# A nanobody at the surface of a DUF6299 protein

The starting design was a nanobody that lay across several strands of its target, a DUF6299 domain-containing protein from an unclassified Streptomyces. Every structure described here was predicted, and every binding outcome was inferred from those models without measurement.

Target sequence: MPLRPVLGALGAAAAAVLALSTPATAAPDANLTIDQTARLSADGTVTVYGTYRCFDANGLVFVGAAISQDPSATRYGIGGTRAVCDGAYHRWHNSGTVTPNRLTPGPARVEAALVELSSHNGLPLPDIHATRHRDVVLVAD

Starting nanobody: QVQLQESGGGLVQPGGSLRLSCAASGSISSFTYNGWYRQPPGKQREWVATIMIFNIIAYADSVKGRFAISRDNAKNTVYLQMNDLKPEDTAVYYCNAKERRRLSWGQGTQVTVSS

The predicted pose of the binder on its target:
Amino acid sequence: MPLRPVLGALGAAAAAVLALSTPATAAPDANLTIDQTARLSADGTVTVYGTYRCFDANGLVFVGAAISQDPSATRYGIGGTRAVCDGAYHRWHNSGTVTPNRLTPGPARVEAALVELSSHNGLPLPDIHATRHRDVVLVAD
Amino acid sequence: QVQLQESGGGLVQPGGSLRLSCAASGSISSFTYNGWYRQPPGKQREWVATIMIFNIIAYADSVKGRFAISRDNAKNTVYLQMNDLKPEDTAVYYCNAKERRRLSWGQGTQVTVSS
Repeated sequence: MPLRPVLGALGAAAAAVLALSTPATAAPDANLTIDQTARLSADGTVTVYGTYRCFDANGLVFVGAAISQDPSATRYGIGGTRAVCDGAYHRWHNSGTVTPNRLTPGPARVEAALVELSSHNGLPLPDIHATRHRDVVLVAD
Repeated sequence: QVQLQESGGGLVQPGGSLRLSCAASGSISSFTYNGWYRQPPGKQREWVATIMIFNIIAYADSVKGRFAISRDNAKNTVYLQMNDLKPEDTAVYYCNAKERRRLSWGQGTQVTVSS
């Protein structure tokens, strides 16, 4: 029990930096991640970063994100970035301006999603493929 | 049940501008996706623009840079600003909205771009 399962997990995990750190924890969705640090500029522009991977999309795919600092307060949508669904990992970042600027440096929560405009009866309509939430640190530029 | 009403269509010269409105009846608290579509004469309905969760905005290539979708939650209205209009933009324009699991369509407004 103690040693044989560890061999495969420890030796083979060269490509997956942090997603394979704990064998007892359900793996997070490695297809969408959020970096721990987000940026806040003086004009209220917020930038959020991460990675994604998607496959064989038939339509337009986007990584979208929103940020908040009060769990009971409004989430601020910070737009979407076009995704490339070729099965490789890519970095994403989204920038958006919050007006009025209520965000301050410090703890924040980010939500992110992969969204596809999929064909429904020949018309593109949104489908959400993946979601991720993470507590992050919003740092001043 | 949300009902949608388009307005703002009409006849305009090439290079002109129009703003379409899509007013929603009832509550919009579950109003999550809004789109604009068009049906040119004798052709299938085609996608124009969508505003999605997190303010993800997407445009068809044929209108990118000329059209702008926006939303005014206080007025329960979605807009399509159309600039630099071309004859190929002639169509009946439809809005839609998704409320939870229900997709609703408007009845359409005619846009005609003619010299």

Numbering is sequential along each chain and follows no antibody scheme.

The nanobody's second binding loop, CDR2, covered a largely nonpolar patch. Its Phe54 lay over target Gly64, Ala65, Ala66, Glu111 and Ala112 and formed a backbone-to-backbone hydrogen bond with target Gly79. Binder Met52, Ile56 and Ala58 gathered around target Phe62. Nearby, binder Tyr33 and the framework residues Tyr37, Trp47 and Trp105 met the target stretch from Leu123 to Pro126.

## CDR2 and the neighbouring loops

The first mutant changed binder tyrosine 33 to isoleucine and phenylalanine 54 to aspartate, and was predicted to impair binding severely. The pose shifted, position 33 lost target Pro126, and Asp54 sat near target Glu111. Repulsion between these acids plausibly added to the cost of losing aromatic packing.

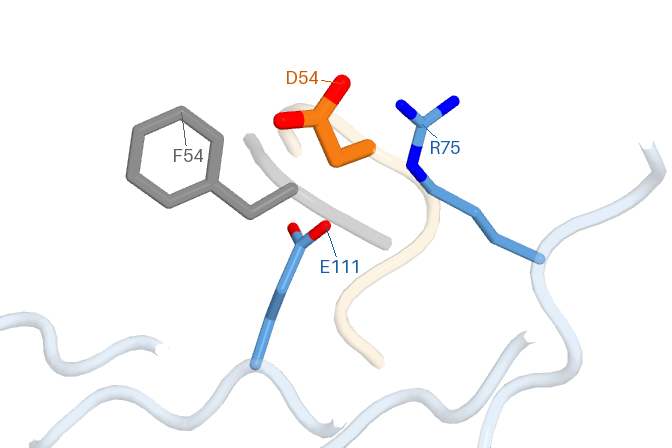
Phenylalanine 54 to aspartate near target Arg75 and Glu111, with the old binder overlaid on the new pose, the old side chain gray, the new one orange and target residues blue. Only one of the repeated predictions is pictured each time, with dashes for its possible hydrogen bonds; the discussion ignores those that don't recur across predictions.

Changing isoleucine 56 to tryptophan and asparagine 96 to serine was predicted to destabilize the complex greatly. Ile56 had fitted against target Phe62, Gly64, Gly80 and Val115, while Asn96 only grazed target Leu125. Tryptophan may have been too bulky, but the mutant could not be placed reliably enough to tell.

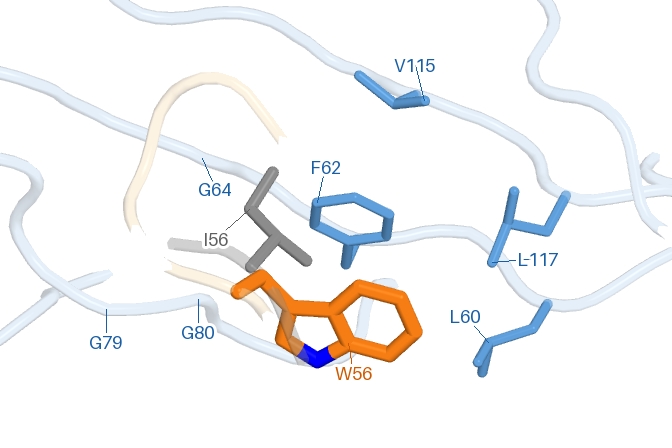
Isoleucine 56 to tryptophan, with target residues including Phe62, Gly64, Gly80 and Val115.

Isoleucine 57 to threonine, together with lysine 98 to leucine, was predicted to improve binding, and this mutant became the running best. Position 57 still only brushed target Phe62. Leu98 lightly touched target Pro126, whereas lysine had lacked a steady partner. A nonpolar side chain may suit that proline better, although neither mutation was tested alone.

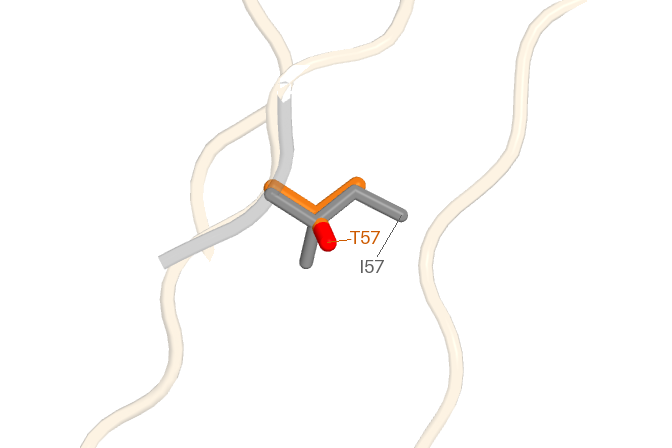
Isoleucine 57 to threonine, with no target residue near enough to draw.

## The tip of CDR2 and the target's small residues

With isoleucine 53 to leucine and phenylalanine 54 to leucine, the prediction was impaired binding. Leu53 still met target Val115 and Ile128. Leu54 kept the backbone bond but lost target Ala66, Glu111, Ala112 and Ala113, suggesting that it covered this patch less well than a flat ring.

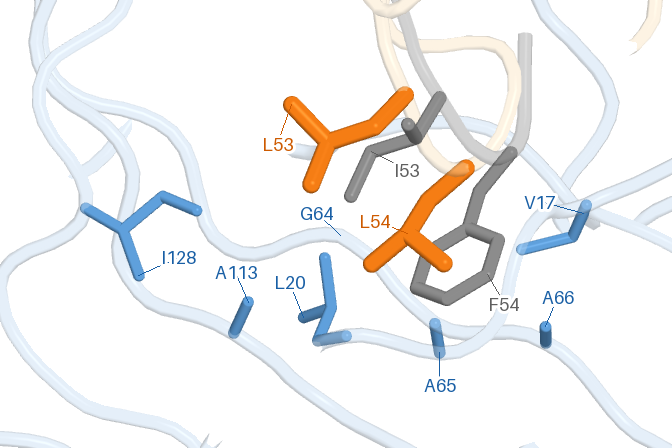
Isoleucine 53 and phenylalanine 54 each to leucine, with the old binder overlaid on the new pose, near target Gly64, Ala65, Ala66, Ala113 and Ile128.

Threonine 50 to aspartate and phenylalanine 54 to tryptophan were predicted to destabilize the complex sharply. No dependable pose emerged, so the cause was uncertain. Thr50 had rested against target Leu117, a hydrophobic neighbour that offers a charge no compensation for lost water.

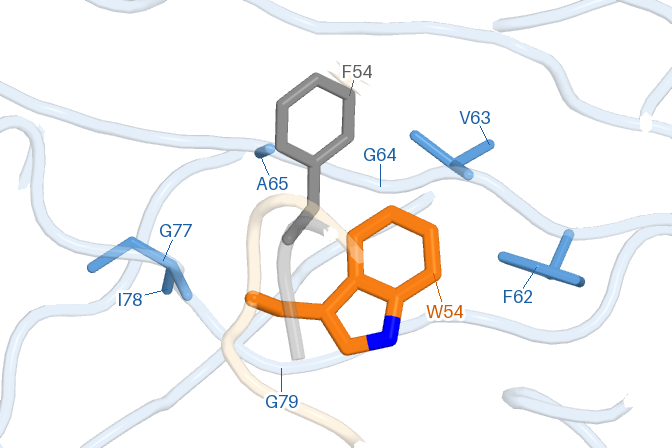
Phenylalanine 54 to tryptophan beside target Phe62 through Ala65 and Gly77 through Gly79.

Pairing tyrosine 33 to phenylalanine with phenylalanine 54 to tryptophan was predicted to impair binding greatly. In the running best, Tyr33 hydrogen-bonded to the backbone of target Pro124, which a phenylalanine side chain cannot do. Trp54 retained much of the old packing, but the pose shifted and binder Met52 and Ile56 lost target Pro126 and Val115, respectively. The larger ring may have displaced its neighbours.

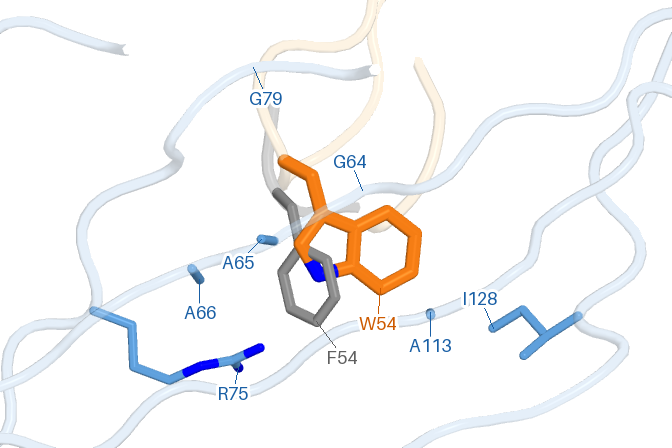
Phenylalanine 54 to tryptophan, with target residues including Gly64, Ala66, Gly79 and Ala113.

Isoleucine 53 to leucine with phenylalanine 54 to tryptophan gave a large predicted loss of stability. In a shifted pose, Leu53 left target Val115 and Ile128 for Ala66, and Trp54 lacked the bond to target Gly79. Leu53 had kept its partners beside Leu54, so its fit apparently depended on its neighbour.

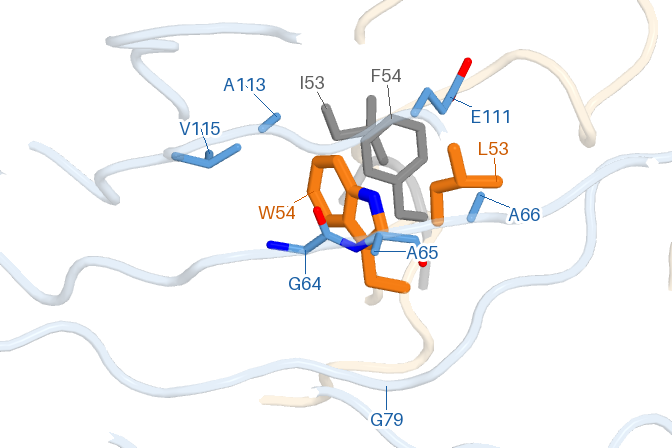
Isoleucine 53 to leucine and phenylalanine 54 to tryptophan near target Gly64, Ala65, Ala66, Gly79 and Val115.

The mutant carrying isoleucine 53 to tyrosine and phenylalanine 54 to leucine was predicted to impair binding severely. Tyr53 only skimmed target Ile128 and Thr131, while Leu54 moved to target Arg75 and Glu111 and lost its backbone bond. The loop tip appeared to have slid off its nonpolar patch.

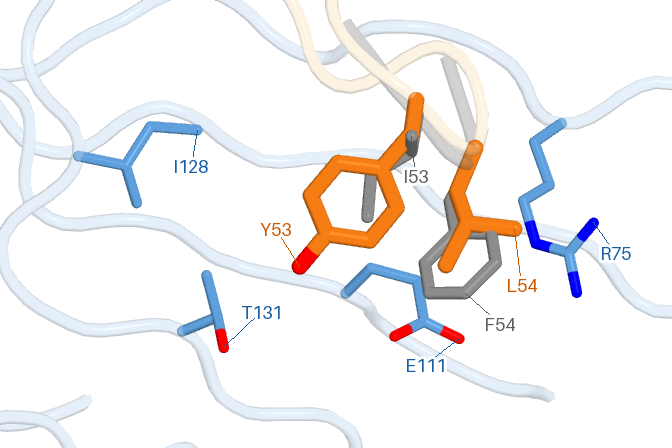
Isoleucine 53 to tyrosine and phenylalanine 54 to leucine, with the old binder overlaid on the new pose, near target Arg75, Glu111, Ile128 and Thr131.

Phenylalanine 54 to glycine and isoleucine 56 to valine left predicted binding essentially unchanged, and the running best stayed in place. The ring's packing vanished and Val56 held only target Phe62, yet Gly54 kept the bond to target Gly79. As the pose shifted, binder Thr32 reached target Ile128 and binder Tyr33 reached target Leu117. These gains may have offset the losses; in this combination, the ring was dispensable.

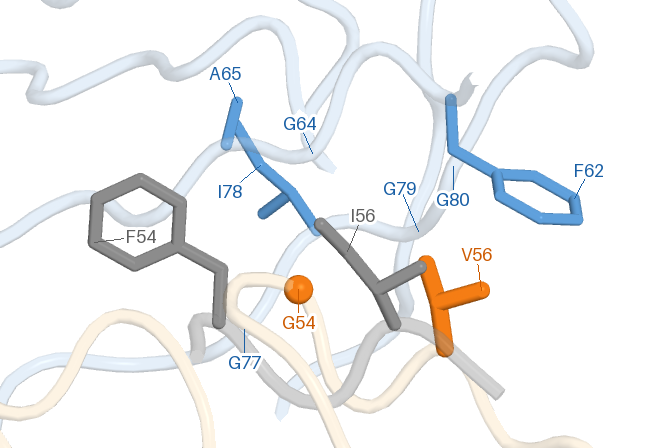
Phenylalanine 54 to glycine and isoleucine 56 to valine near target Phe62, Gly64, Gly79 and Gly80.

Methionine 52 to phenylalanine and isoleucine 53 to threonine were predicted to destabilize the complex greatly. The pose moved, Phe52 traded target Leu117 and Pro126 for Val115, and Thr53 had no lasting contact. Flexible methionine and nonpolar isoleucine probably followed this surface better than a rigid ring and a small polar group.

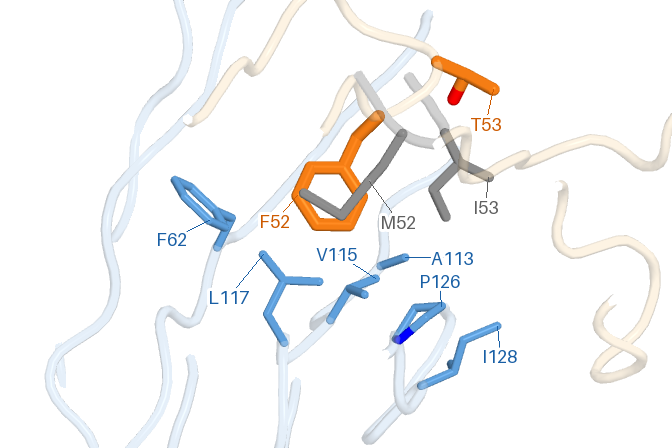
Methionine 52 to phenylalanine and isoleucine 53 to threonine among target Phe62, Val115, Leu117, Pro126 and Ile128.

For threonine 50 to serine with phenylalanine 54 to leucine, the prediction was severely impaired binding. Lacking threonine's methyl group, Ser50 scarcely reached target Leu117. Leu54 retained only target Glu111 and lost the backbone bond, so both positions seemed to loosen.

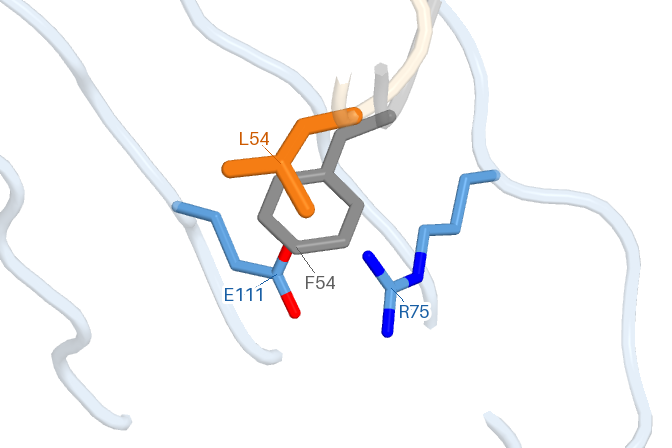
Phenylalanine 54 to leucine near target Arg75 and Glu111, with the old binder overlaid on the new pose.

Changing phenylalanine 31 to methionine and phenylalanine 54 to histidine was predicted to destabilize the complex strongly. Neither residue at position 31 engaged the target steadily. In the shifted pose, His54 touched only target Glu111, without the backbone bond, suggesting that its polar ring suited the alanine-rich patch poorly.

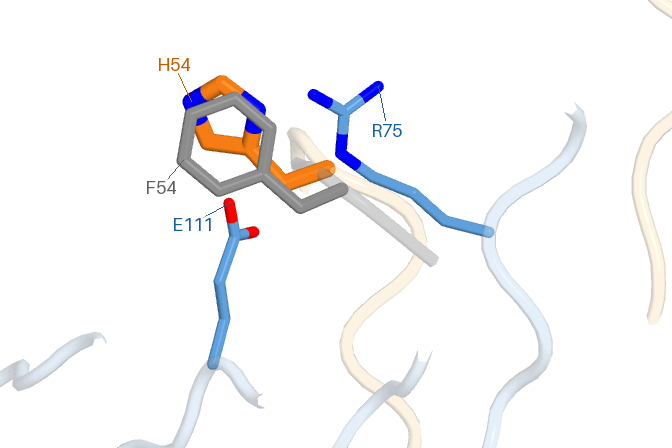
Phenylalanine 54 to histidine near target Arg75 and Glu111, with the old binder overlaid on the new pose.

Serine 30 to alanine and phenylalanine 54 to aspartate were predicted to impair binding greatly. The nanobody adopted a different pose, with Ala30 against target Arg75 and Asp54 lacking any steady partner. The cost of burying a charge on a nonpolar surface could explain the move.

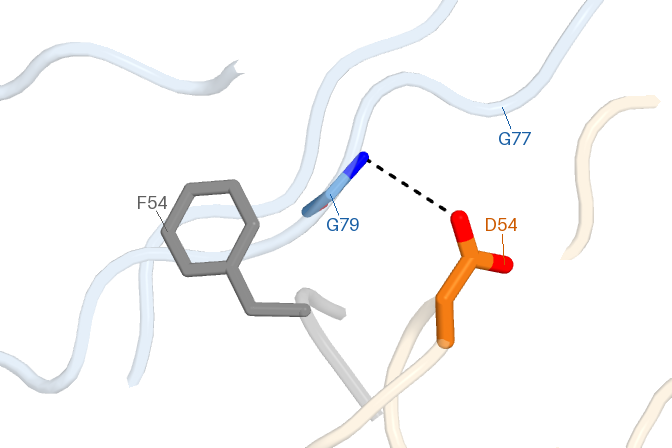
Phenylalanine 54 to aspartate near target Gly77 and Gly79, with the old binder overlaid on the new pose.

## The flanks of CDR2 and the target's leucines and prolines

Threonine 50 to tyrosine with asparagine 55 to leucine was predicted to destabilize the complex. Tyr50 still met target Leu117, but Leu55 lost asparagine's faint contact with target Gly77 and Gly79. The pose shifted, and the hydrogen bond to target Pro124 passed from binder Tyr33 to Tyr37. Extra bulk at position 50 may have forced this rearrangement.

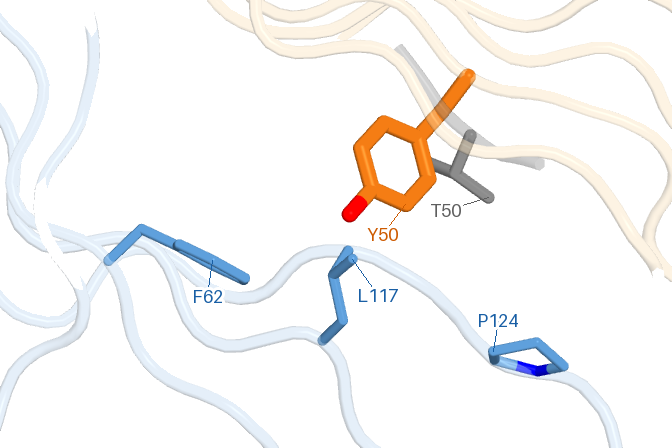
Threonine 50 to tyrosine beside target Phe62, Leu117 and Pro124.

Tyrosine 33 to serine and asparagine 55 to aspartate were predicted to stabilize the complex, and both joined the running best. Ser33 kept target Pro126 but gave up Leu125 and the bond to Pro124. Asp55 grazed the same target glycines as before. These contacts did not explain the gain.

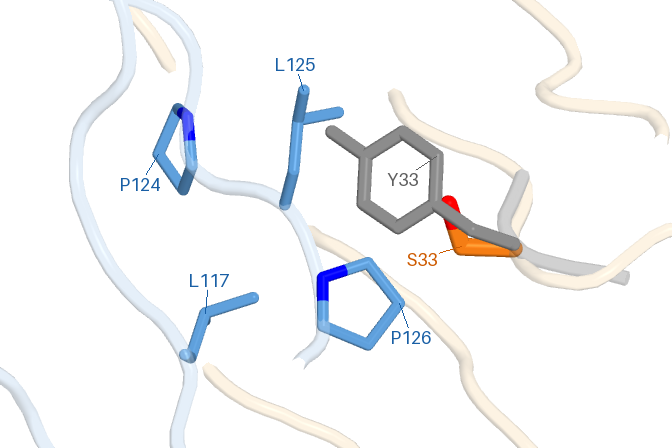
Tyrosine 33 to serine beside target Leu117, Pro124, Leu125 and Pro126.

Combining threonine 50 to tyrosine with alanine 58 to leucine was predicted to impair binding. Tyr50 added target Leu125 and Pro126, and Leu58 added target Val115. However, the pose shifted, separating binder Ser33 from target Pro126 and binder Met52 from target Phe62 and Leu117. The larger side chains apparently gained contacts at their neighbours' expense.

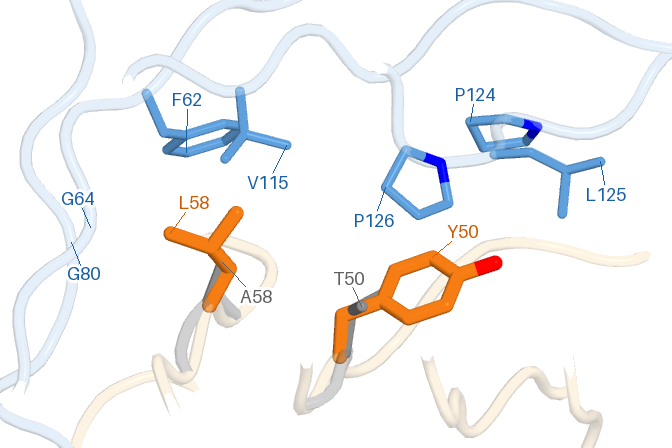
Threonine 50 to tyrosine and alanine 58 to leucine, with the old binder overlaid on the new pose, near target Phe62, Val115, Leu125 and Pro126.

## The CDR2 patch and its surroundings

Phenylalanine 54 to tyrosine and alanine 58 to glycine were predicted to destabilize the complex. Tyr54 kept most of the ring's contacts and added a hydrogen bond to target Glu111, but lost target Ala113. Gly58 hardly reached target Phe62. The new bond perhaps failed to repay the lost packing and glycine's added flexibility.

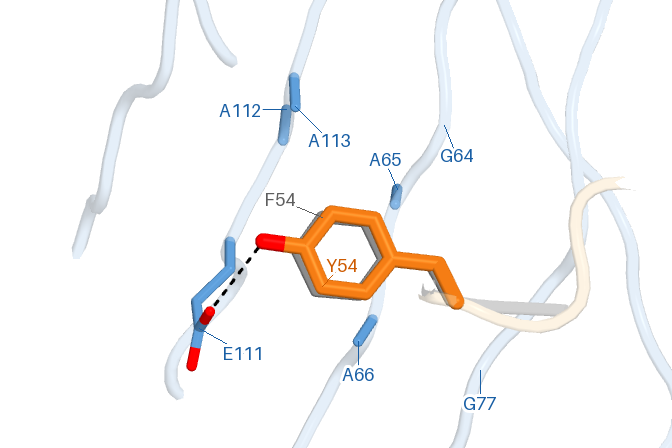
Phenylalanine 54 to tyrosine, with target residues including Gly64, Ala66, Glu111 and Ala113.

Asparagine 34 to valine with arginine 101 to glycine was predicted to improve binding, and both mutations were kept. Neither position contacted the target steadily before or after, so any explanation would have to be indirect.

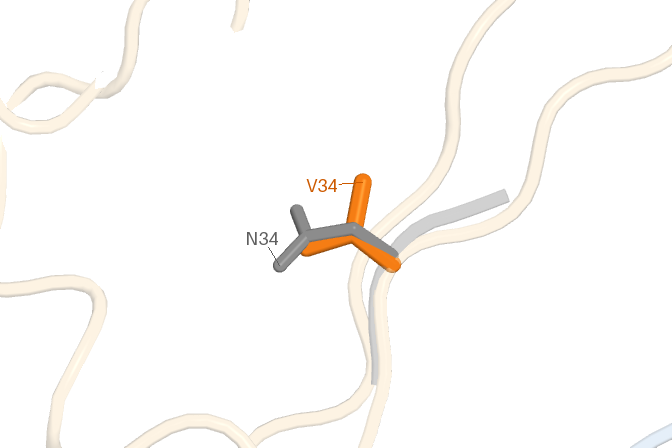
Asparagine 34 to valine, with no target residue near enough to draw.

## The whole interface

The best design overall carried tyrosine 33 to serine, asparagine 34 to valine, asparagine 55 to aspartate, isoleucine 57 to threonine, lysine 98 to leucine and arginine 101 to glycine. Together they were predicted to improve binding greatly over the start, with a confidently modelled interface.

Final nanobody: QVQLQESGGGLVQPGGSLRLSCAASGSISSFTSVGWYRQPPGKQREWVATIMIFDITAYADSVKGRFAISRDNAKNTVYLQMNDLKPEDTAVYYCNALERGRLSWGQGTQVTVSS

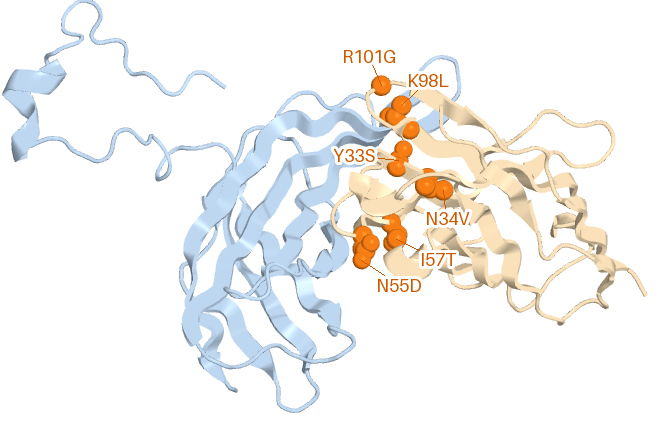
The final complex, with the target pale blue, the binder pale orange and side chains that differ from the start as orange spheres.

The predictions favored a largely nonpolar CDR2 core: flexible Met52 against target Phe62, Leu117 and Pro126, branched Ile53 against target Val115 and Ile128, and Ile56 and small Ala58 around target Phe62. At binder position 54, they favored phenylalanine lying over the target's glycine and alanines, with its backbone bonded to target Gly79. Glycine there, paired with Val56, was the only replacement that held level. Every mutant modelled without that bond fared far worse, although keeping it was no guarantee.

Along the target stretch from Leu123 to Pro126, the favored design used aromatic Tyr37, Trp47 and Trp105 from the framework, with small Thr32 and Ser33 and nonpolar Leu98 meeting target Pro126. Its gains came from paired mutations that left the CDR2 core intact, so no single mutation could take the credit. With the same caution about pairs, the predictions argued against aspartate, histidine, leucine, tyrosine or tryptophan at binder position 54, polar residues at 53, and added bulk at 50, 52, 56 or 58.